A leucine on a strand of the head decoration protein from Actinomadura lay in the middle of this site, met by both a strand and a helix of a 94-residue minibinder.

Target sequence: MFTPATRDAVMDGTSIAALCTHASLHTADPGGTGASEVAGGSYARVAVTWAASSGGTKTLTAAVTLQIPAGTTFTHFGLWSAVSGGTFRGGELLSALQSYPTGGTFDLSISIPST

Starting binder: SRNIESEVTQKGDDEIVVDVQDEERKITMKVNKDGGVIGSVSIDTDDEEEARNFKEKAYKELKEFAKKAANMSFEELKEAAEEMRKKLEEIISQ

In silico complex, binder last:
């Protein structure tokens, strides 16, 4: 899920909310650098905010909406320090593969368990 | 060997559902008449590497189907869904 550098920053006392300010979608495994990010159309990373942790789980305050270009299939989400460029903080498989032949919008919810 | 259940179902006149599962694993692919795909993959295991490997194999096949589905008629989607059912059975049987 998180990169090693992100885990180090959290263990050193930097909050997930401070590290992960934007979310992305990816057409393949983003690896350690955030590869394979969706591109084109009106797609852009979206700002996220996090609720206070509960039960060892960190959750977005609300689902965020991303614009999906036509002809896009995506499988992963990613977390970043910025809307563009920045540092890739980590990513994970979505609960389901999504394919949008004519485009549309996707609502992303994220919960990160401690276990 | 495991008991694998698989089924292709038409929901109304605009969606096809492929369900393949055994006691521990399930893959569901929904494709609508416009070629949109939602592919759900789950596995009940304590082995995180096994879960990741299974999901990656399943998502690879679902992604390949999704690429083709965008250019298919609904009748072609029905035929392709049956072929996909067989591929997903193979993934679960491994």

All structures and outcomes here were computed, with each swap's effect inferred from a predicted interface and never measured.

The binder's fourth strand paired with the target's backbone at L97 (the leucine in question) and S99, while its first helix lay against target L93 and L97. Each design was built on, and compared with, the best so far: the incumbent.

## Design 1: V37F/A66I

Binder V37 shared a backbone hydrogen bond with target S99, and binder A66 grazed target T73 and S99. The variant's predicted affinity came out far behind the incumbent's. No reliable complex emerged; either larger side chain may have crowded the interface.

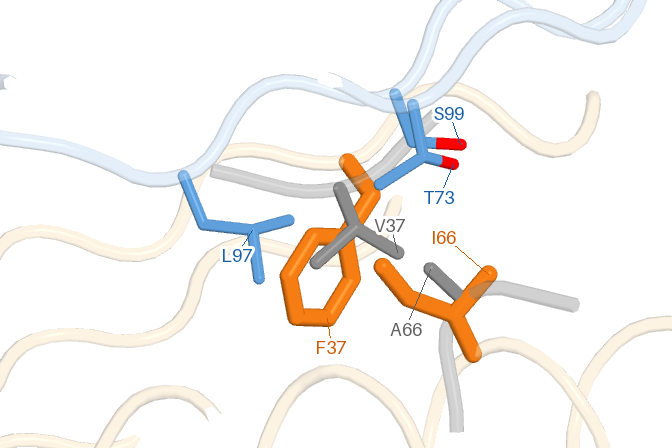
V37F/A66I near target T73, L97 and S99, with old side chains gray, new ones orange and target residues blue. These views use one predicted model apiece and draw its polar contacts as dashes; only those that persist from model to model count as bonds in the text.

## Design 2: K63E

Binder K63, on the helix, hydrogen-bonded to the backbone of target T27. With this swap, the binder ended up binding worse in the model. Glutamate only brushed target L97, and probably suffered because it cannot donate a hydrogen bond to a backbone carbonyl as lysine can.

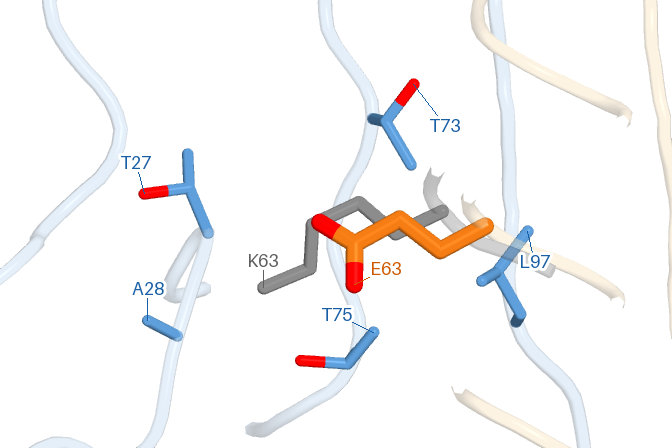
K63E near target T27, A28 and L97.

## Design 3: E56Y/K63R/A66M

On the binder's helix, E56 had no consistent partner, K63 bonded to target T27, and A66 skimmed target T73 and S99. What followed was a large predicted impairment of binding. The binder could not be placed with confidence, and the cause could not be assigned to any one swap.

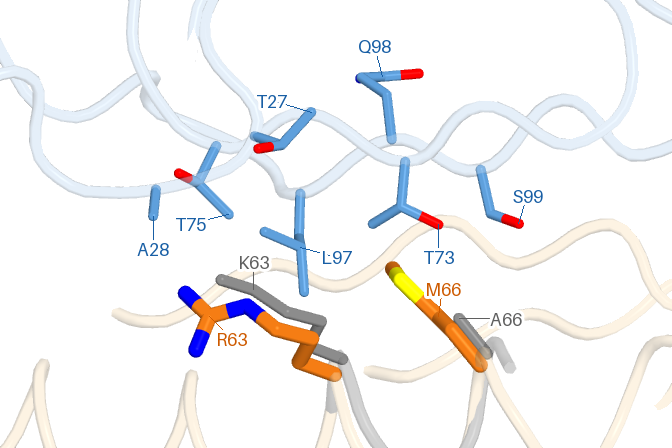
E56Y/K63R/A66M, showing positions 63 and 66 near target T27, T73 and S99.

## Design 4: I38N

Binder I38, on the pairing strand, lightly touched target A96, L97 and Q98. The variant's computed association was on par with the incumbent's, which was retained. Asparagine made the same faint contacts, suggesting that isoleucine's hydrophobic surface had contributed little.

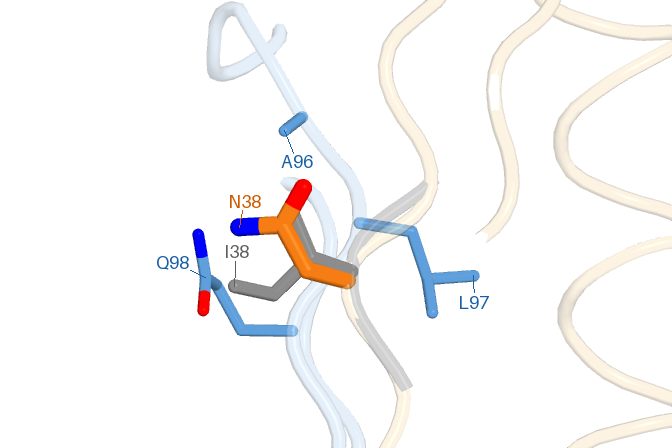
I38N beside target A96, L97 and Q98.

## Design 5: L62T/K63E/A66L

Binder L62 grazed target L97, K63 bonded to target T27, and A66 lay loosely by target T73 and S99. Predicted affinity declined steeply, and no dependable pose was found. K63E had been unfavorable alone, but the larger loss suggested a further cost from the accompanying swaps.

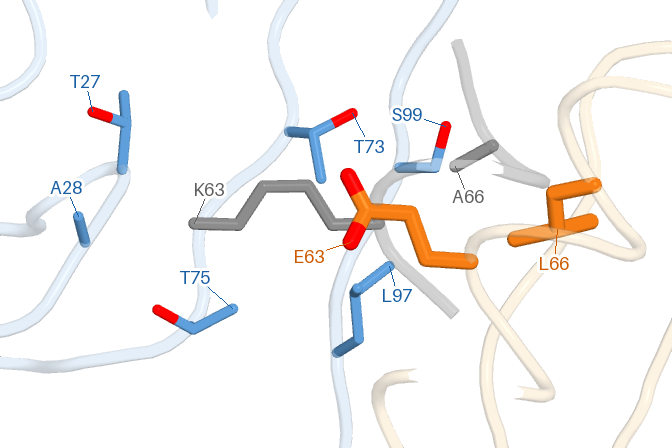
L62T/K63E/A66L, showing positions 63 and 66 near target T27, L97 and S99.

## Design 6: G39E

Binder G39 paired with target L97 through a backbone hydrogen bond. This swap was predicted to be highly detrimental to binding, leaving the complex unresolved. Glycine has no side chain and presumably allowed a close approach of the strands that glutamate obstructed.

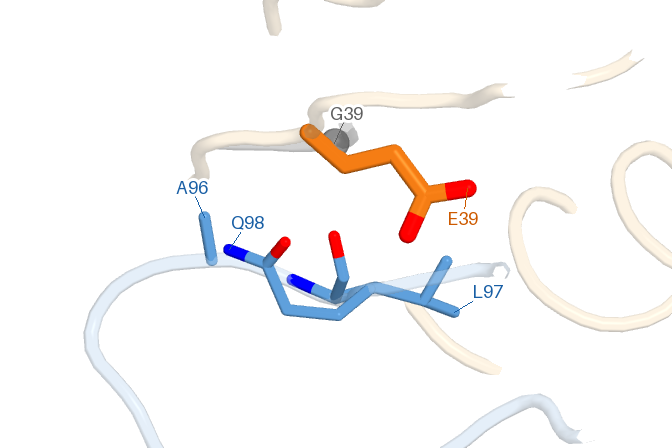
G39E, overlaid on the incumbent's pose, beside target A96, L97 and Q98.

## Design 7: V37I/I38V/L62V

Binder V37 paired with target S99, I38 skimmed target A96 to Q98, and L62 grazed target L97. The variant's predicted affinity came out ahead, and it became the incumbent.

I37 kept the backbone bond, while V38 packed against target Q98 and V62 against target L97. Elsewhere, binder R52 gained a salt bridge with target E92, E56 settled against target L93, and Y59 bonded to the backbone of target A96. These modest size changes may together have seated the binder more closely, though none was tested alone.

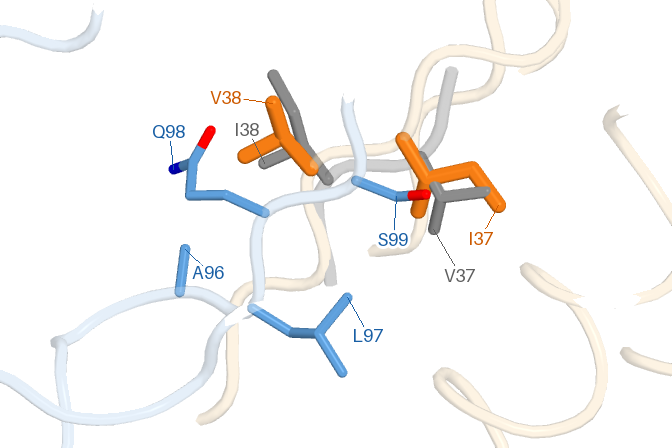
V37I/I38V/L62V, showing positions 37 and 38 along target A96 to S99.

## Design 8: D34Q/V38I/Y59Q

Binder D34, in a loop, brushed target P101, and V38 rested on target Q98. Binder Y59 covered target T75, L93, A96 and L97 and hydrogen-bonded to the backbone of L94, S95 and A96. With these swaps, modelled binding ended up much worse, without a credible pose. Losing the aromatic ring was a plausible cause, but was not isolated.

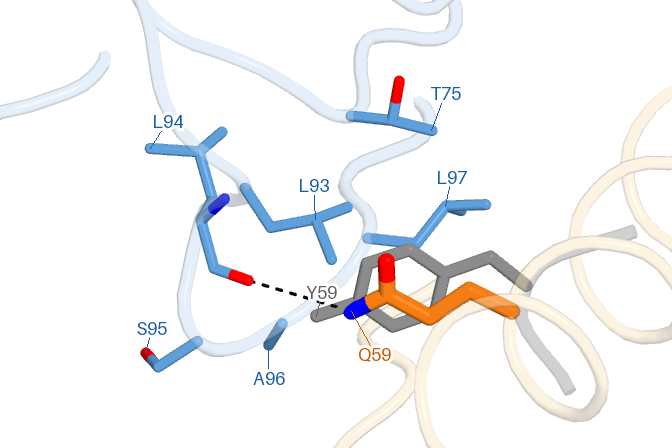
D34Q/V38I/Y59Q, showing position 59 near target T75 and L93 to L97.

## Design 9: V38L

Binder V38 packed against target Q98. The predicted consequence of the swap was severely impaired binding. Leucine leaned on target A96 instead, perhaps shifting the paired strands. Since isoleucine and asparagine had been interchangeable earlier, shape seemed to matter more here than hydrophobicity.

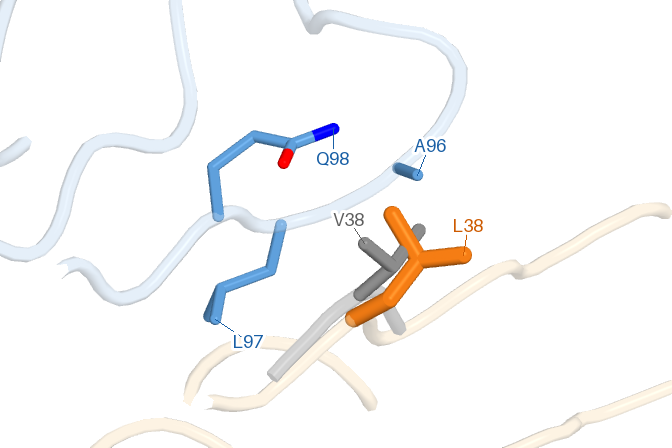
V38L beside target A96, L97 and Q98.

## Design 10: D34L

Binder D34 made glancing contact with target P101. For the leucine variant, computed association was disfavored relative to the incumbent. L34 merely skimmed target P101 and T102, so the contacts did not explain the loss.

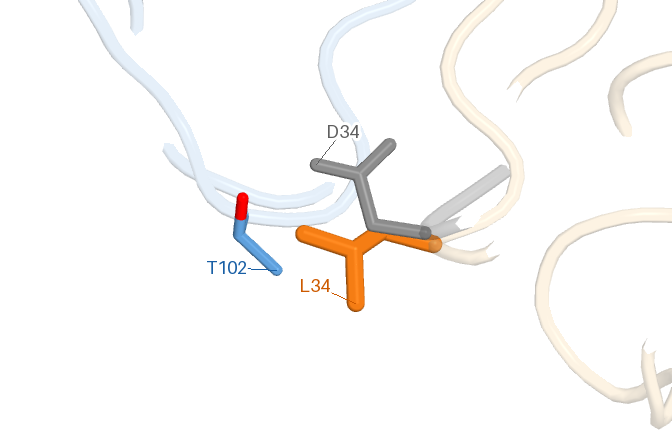
D34L near target T102.

## Design 11: I37L/S40T

Binder I37 paired with target S99, and S40, on the same strand, grazed target S95 and A96. Predicted affinity fell sharply, and the binder's placement became uncertain. Leucine lacks the beta-branching that suits valine and isoleucine to strands, although T40 could also have been responsible.

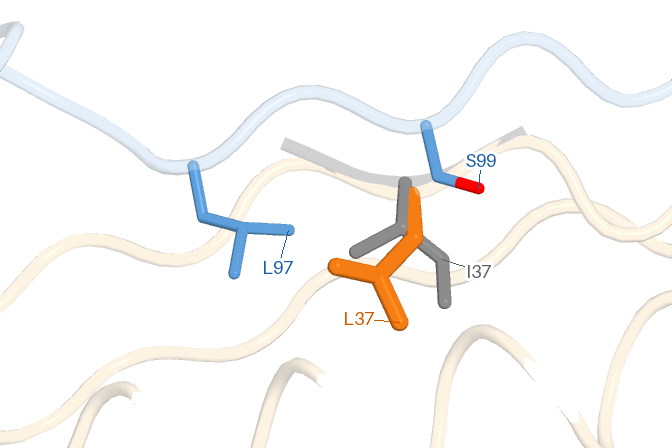
I37L/S40T, showing position 37 beside target L97 and S99.

## Design 12: Y59F

Binder Y59 lay on target T75, L93, A96 and L97, with hydrogen bonds to the backbone of L94 to A96. Removing its hydroxyl was predicted to benefit binding, and the swap was carried forward.

Phenylalanine gave up the hydrogen bonds, kept the packing and added packing against target L94. This largely nonpolar patch apparently preferred a plain ring, perhaps because the hydroxyl's bonds had not repaid the cost of stripping away its water.

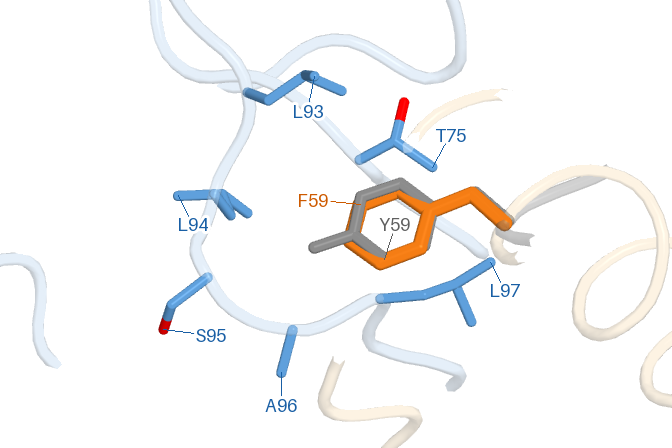
Y59F against target T75 and L93 to L97.

## Design 13: F59W

Binder F59 sat among target T75, L93, L94, A96 and L97. The tryptophan variant's predicted affinity came out far behind the incumbent's. No trustworthy pose remained, probably because the fused rings were too large for the space.

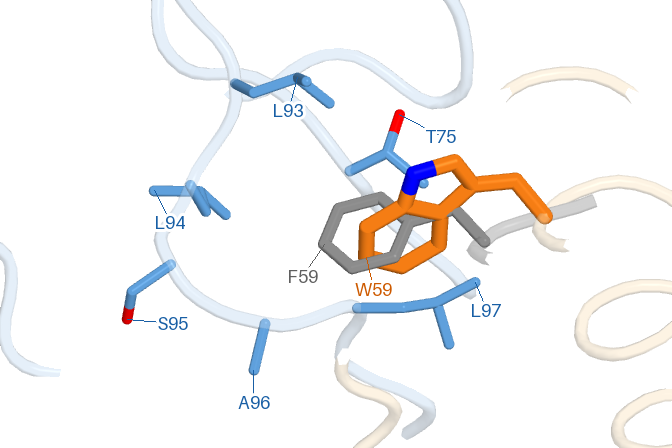
F59W against target T75 and L93 to L97.

## Design 14: I37E

Binder I37 held the backbone bond to target S99. With glutamate there, the binder ended up binding far worse in the model and had no well-defined position. Although glutamate offers the same backbone, its charge and lack of beta-branching likely suited the strand poorly beside target L97.

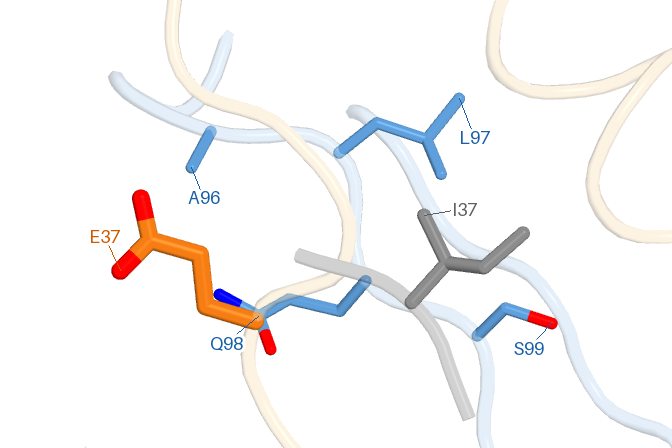
I37E, overlaid on the incumbent's pose, beside target L97 and S99.

## Design 15: G39H/R52Y/K63S

Binder G39 paired with target L97, R52 formed a salt bridge with target E92, and K63 bonded to target T27. A large predicted impairment followed, with no convincing complex. Each swap could have contributed, by crowding the strands, removing a charge pair or shortening the reach to T27.

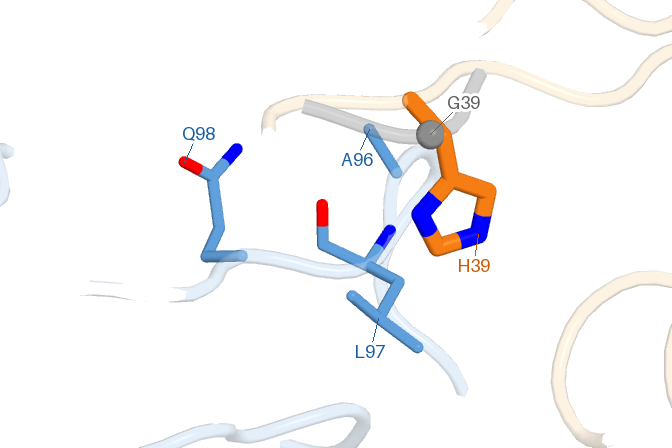
G39H/R52Y/K63S, showing position 39 overlaid on the incumbent's pose beside target A96, L97 and Q98.

## Design 16: G36E/V62M

Binder G36 grazed target S99 and P101, and V62 packed against target L97. The variant's computed association was favored over the incumbent's, and both swaps were kept.

E36 packed against target P101, whereas M62 only brushed target L97. Binder I37 also gained packing on target S99, and R52 on target L93. Glutamate's methylene groups may have supplied a surface for the proline ring, but the swaps' effects were not separated.

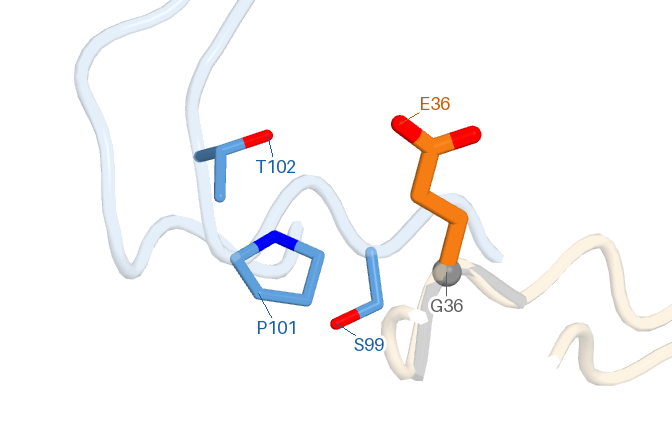
G36E/V62M, showing position 36 near target S99, P101 and T102.

## Design 17: F59H

Binder F59 packed against target T75, L93, L94, A96 and L97. Predicted affinity dropped steeply with the swap. Histidine lost L94 and A96, binder V41 lost its backbone bond to target S95, and R52 lost its hold on target E92 and L93. The smaller, polar ring probably filled the patch poorly and loosened the surrounding interface.

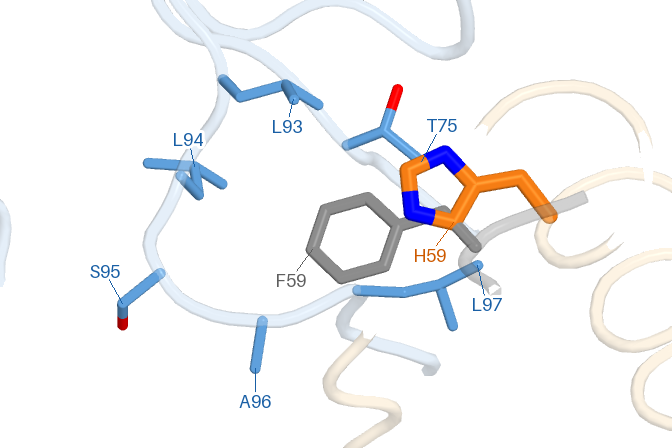
F59H against target T75 and L93 to L97.

## What the target wanted

Design 16 was the best overall, carrying G36E/V37I/I38V/Y59F/L62M relative to the start. Its interface was modelled with confidence, and its predicted binding was far better than the starting binder's.

Final binder: SRNIESEVTQKGDDEIVVDVQDEERKITMKVNKDGEIVGSVSIDTDDEEEARNFKEKAFKEMKEFAKKAANMSFEELKEAAEEMRKKLEEIISQ

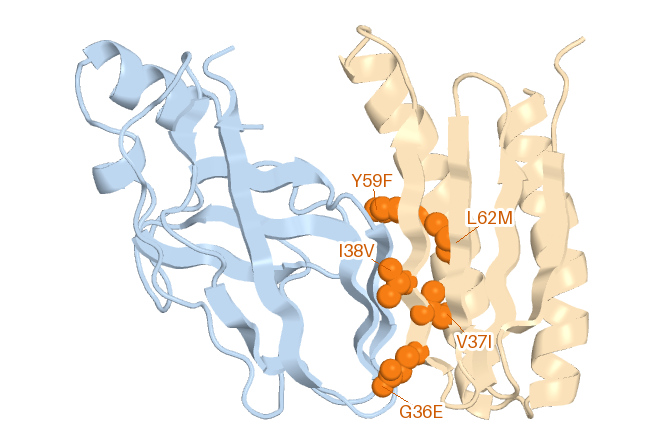
The whole final complex, with the target pale blue, the binder pale orange and side chains that differ from the start as orange spheres.

The predictions favored a binder strand whose positions 37, 39 and 41 paired with the backbone of target S99, L97 and S95. The preferred side chains were beta-branched and nonpolar at 37, compact valine at 38, and none at 39. E36 extended the contact to target P101.

On the binder's helix, the predictions favored phenylalanine at 59, covering the patch around target L93 and L97. R52, K55 and E56 also packed against L93, although E56 lay near the like charge of target D29. R52 supplied a positive charge for target E92, and K63 a long hydrogen-bond donor for target T27.

The swaps to avoid, by these predictions, were tryptophan or histidine at binder position 59, glutamate at 37, 39 or 63, and leucine at 34 or 38. Larger residues at 66 were also suspect, but were only tried alongside other swaps.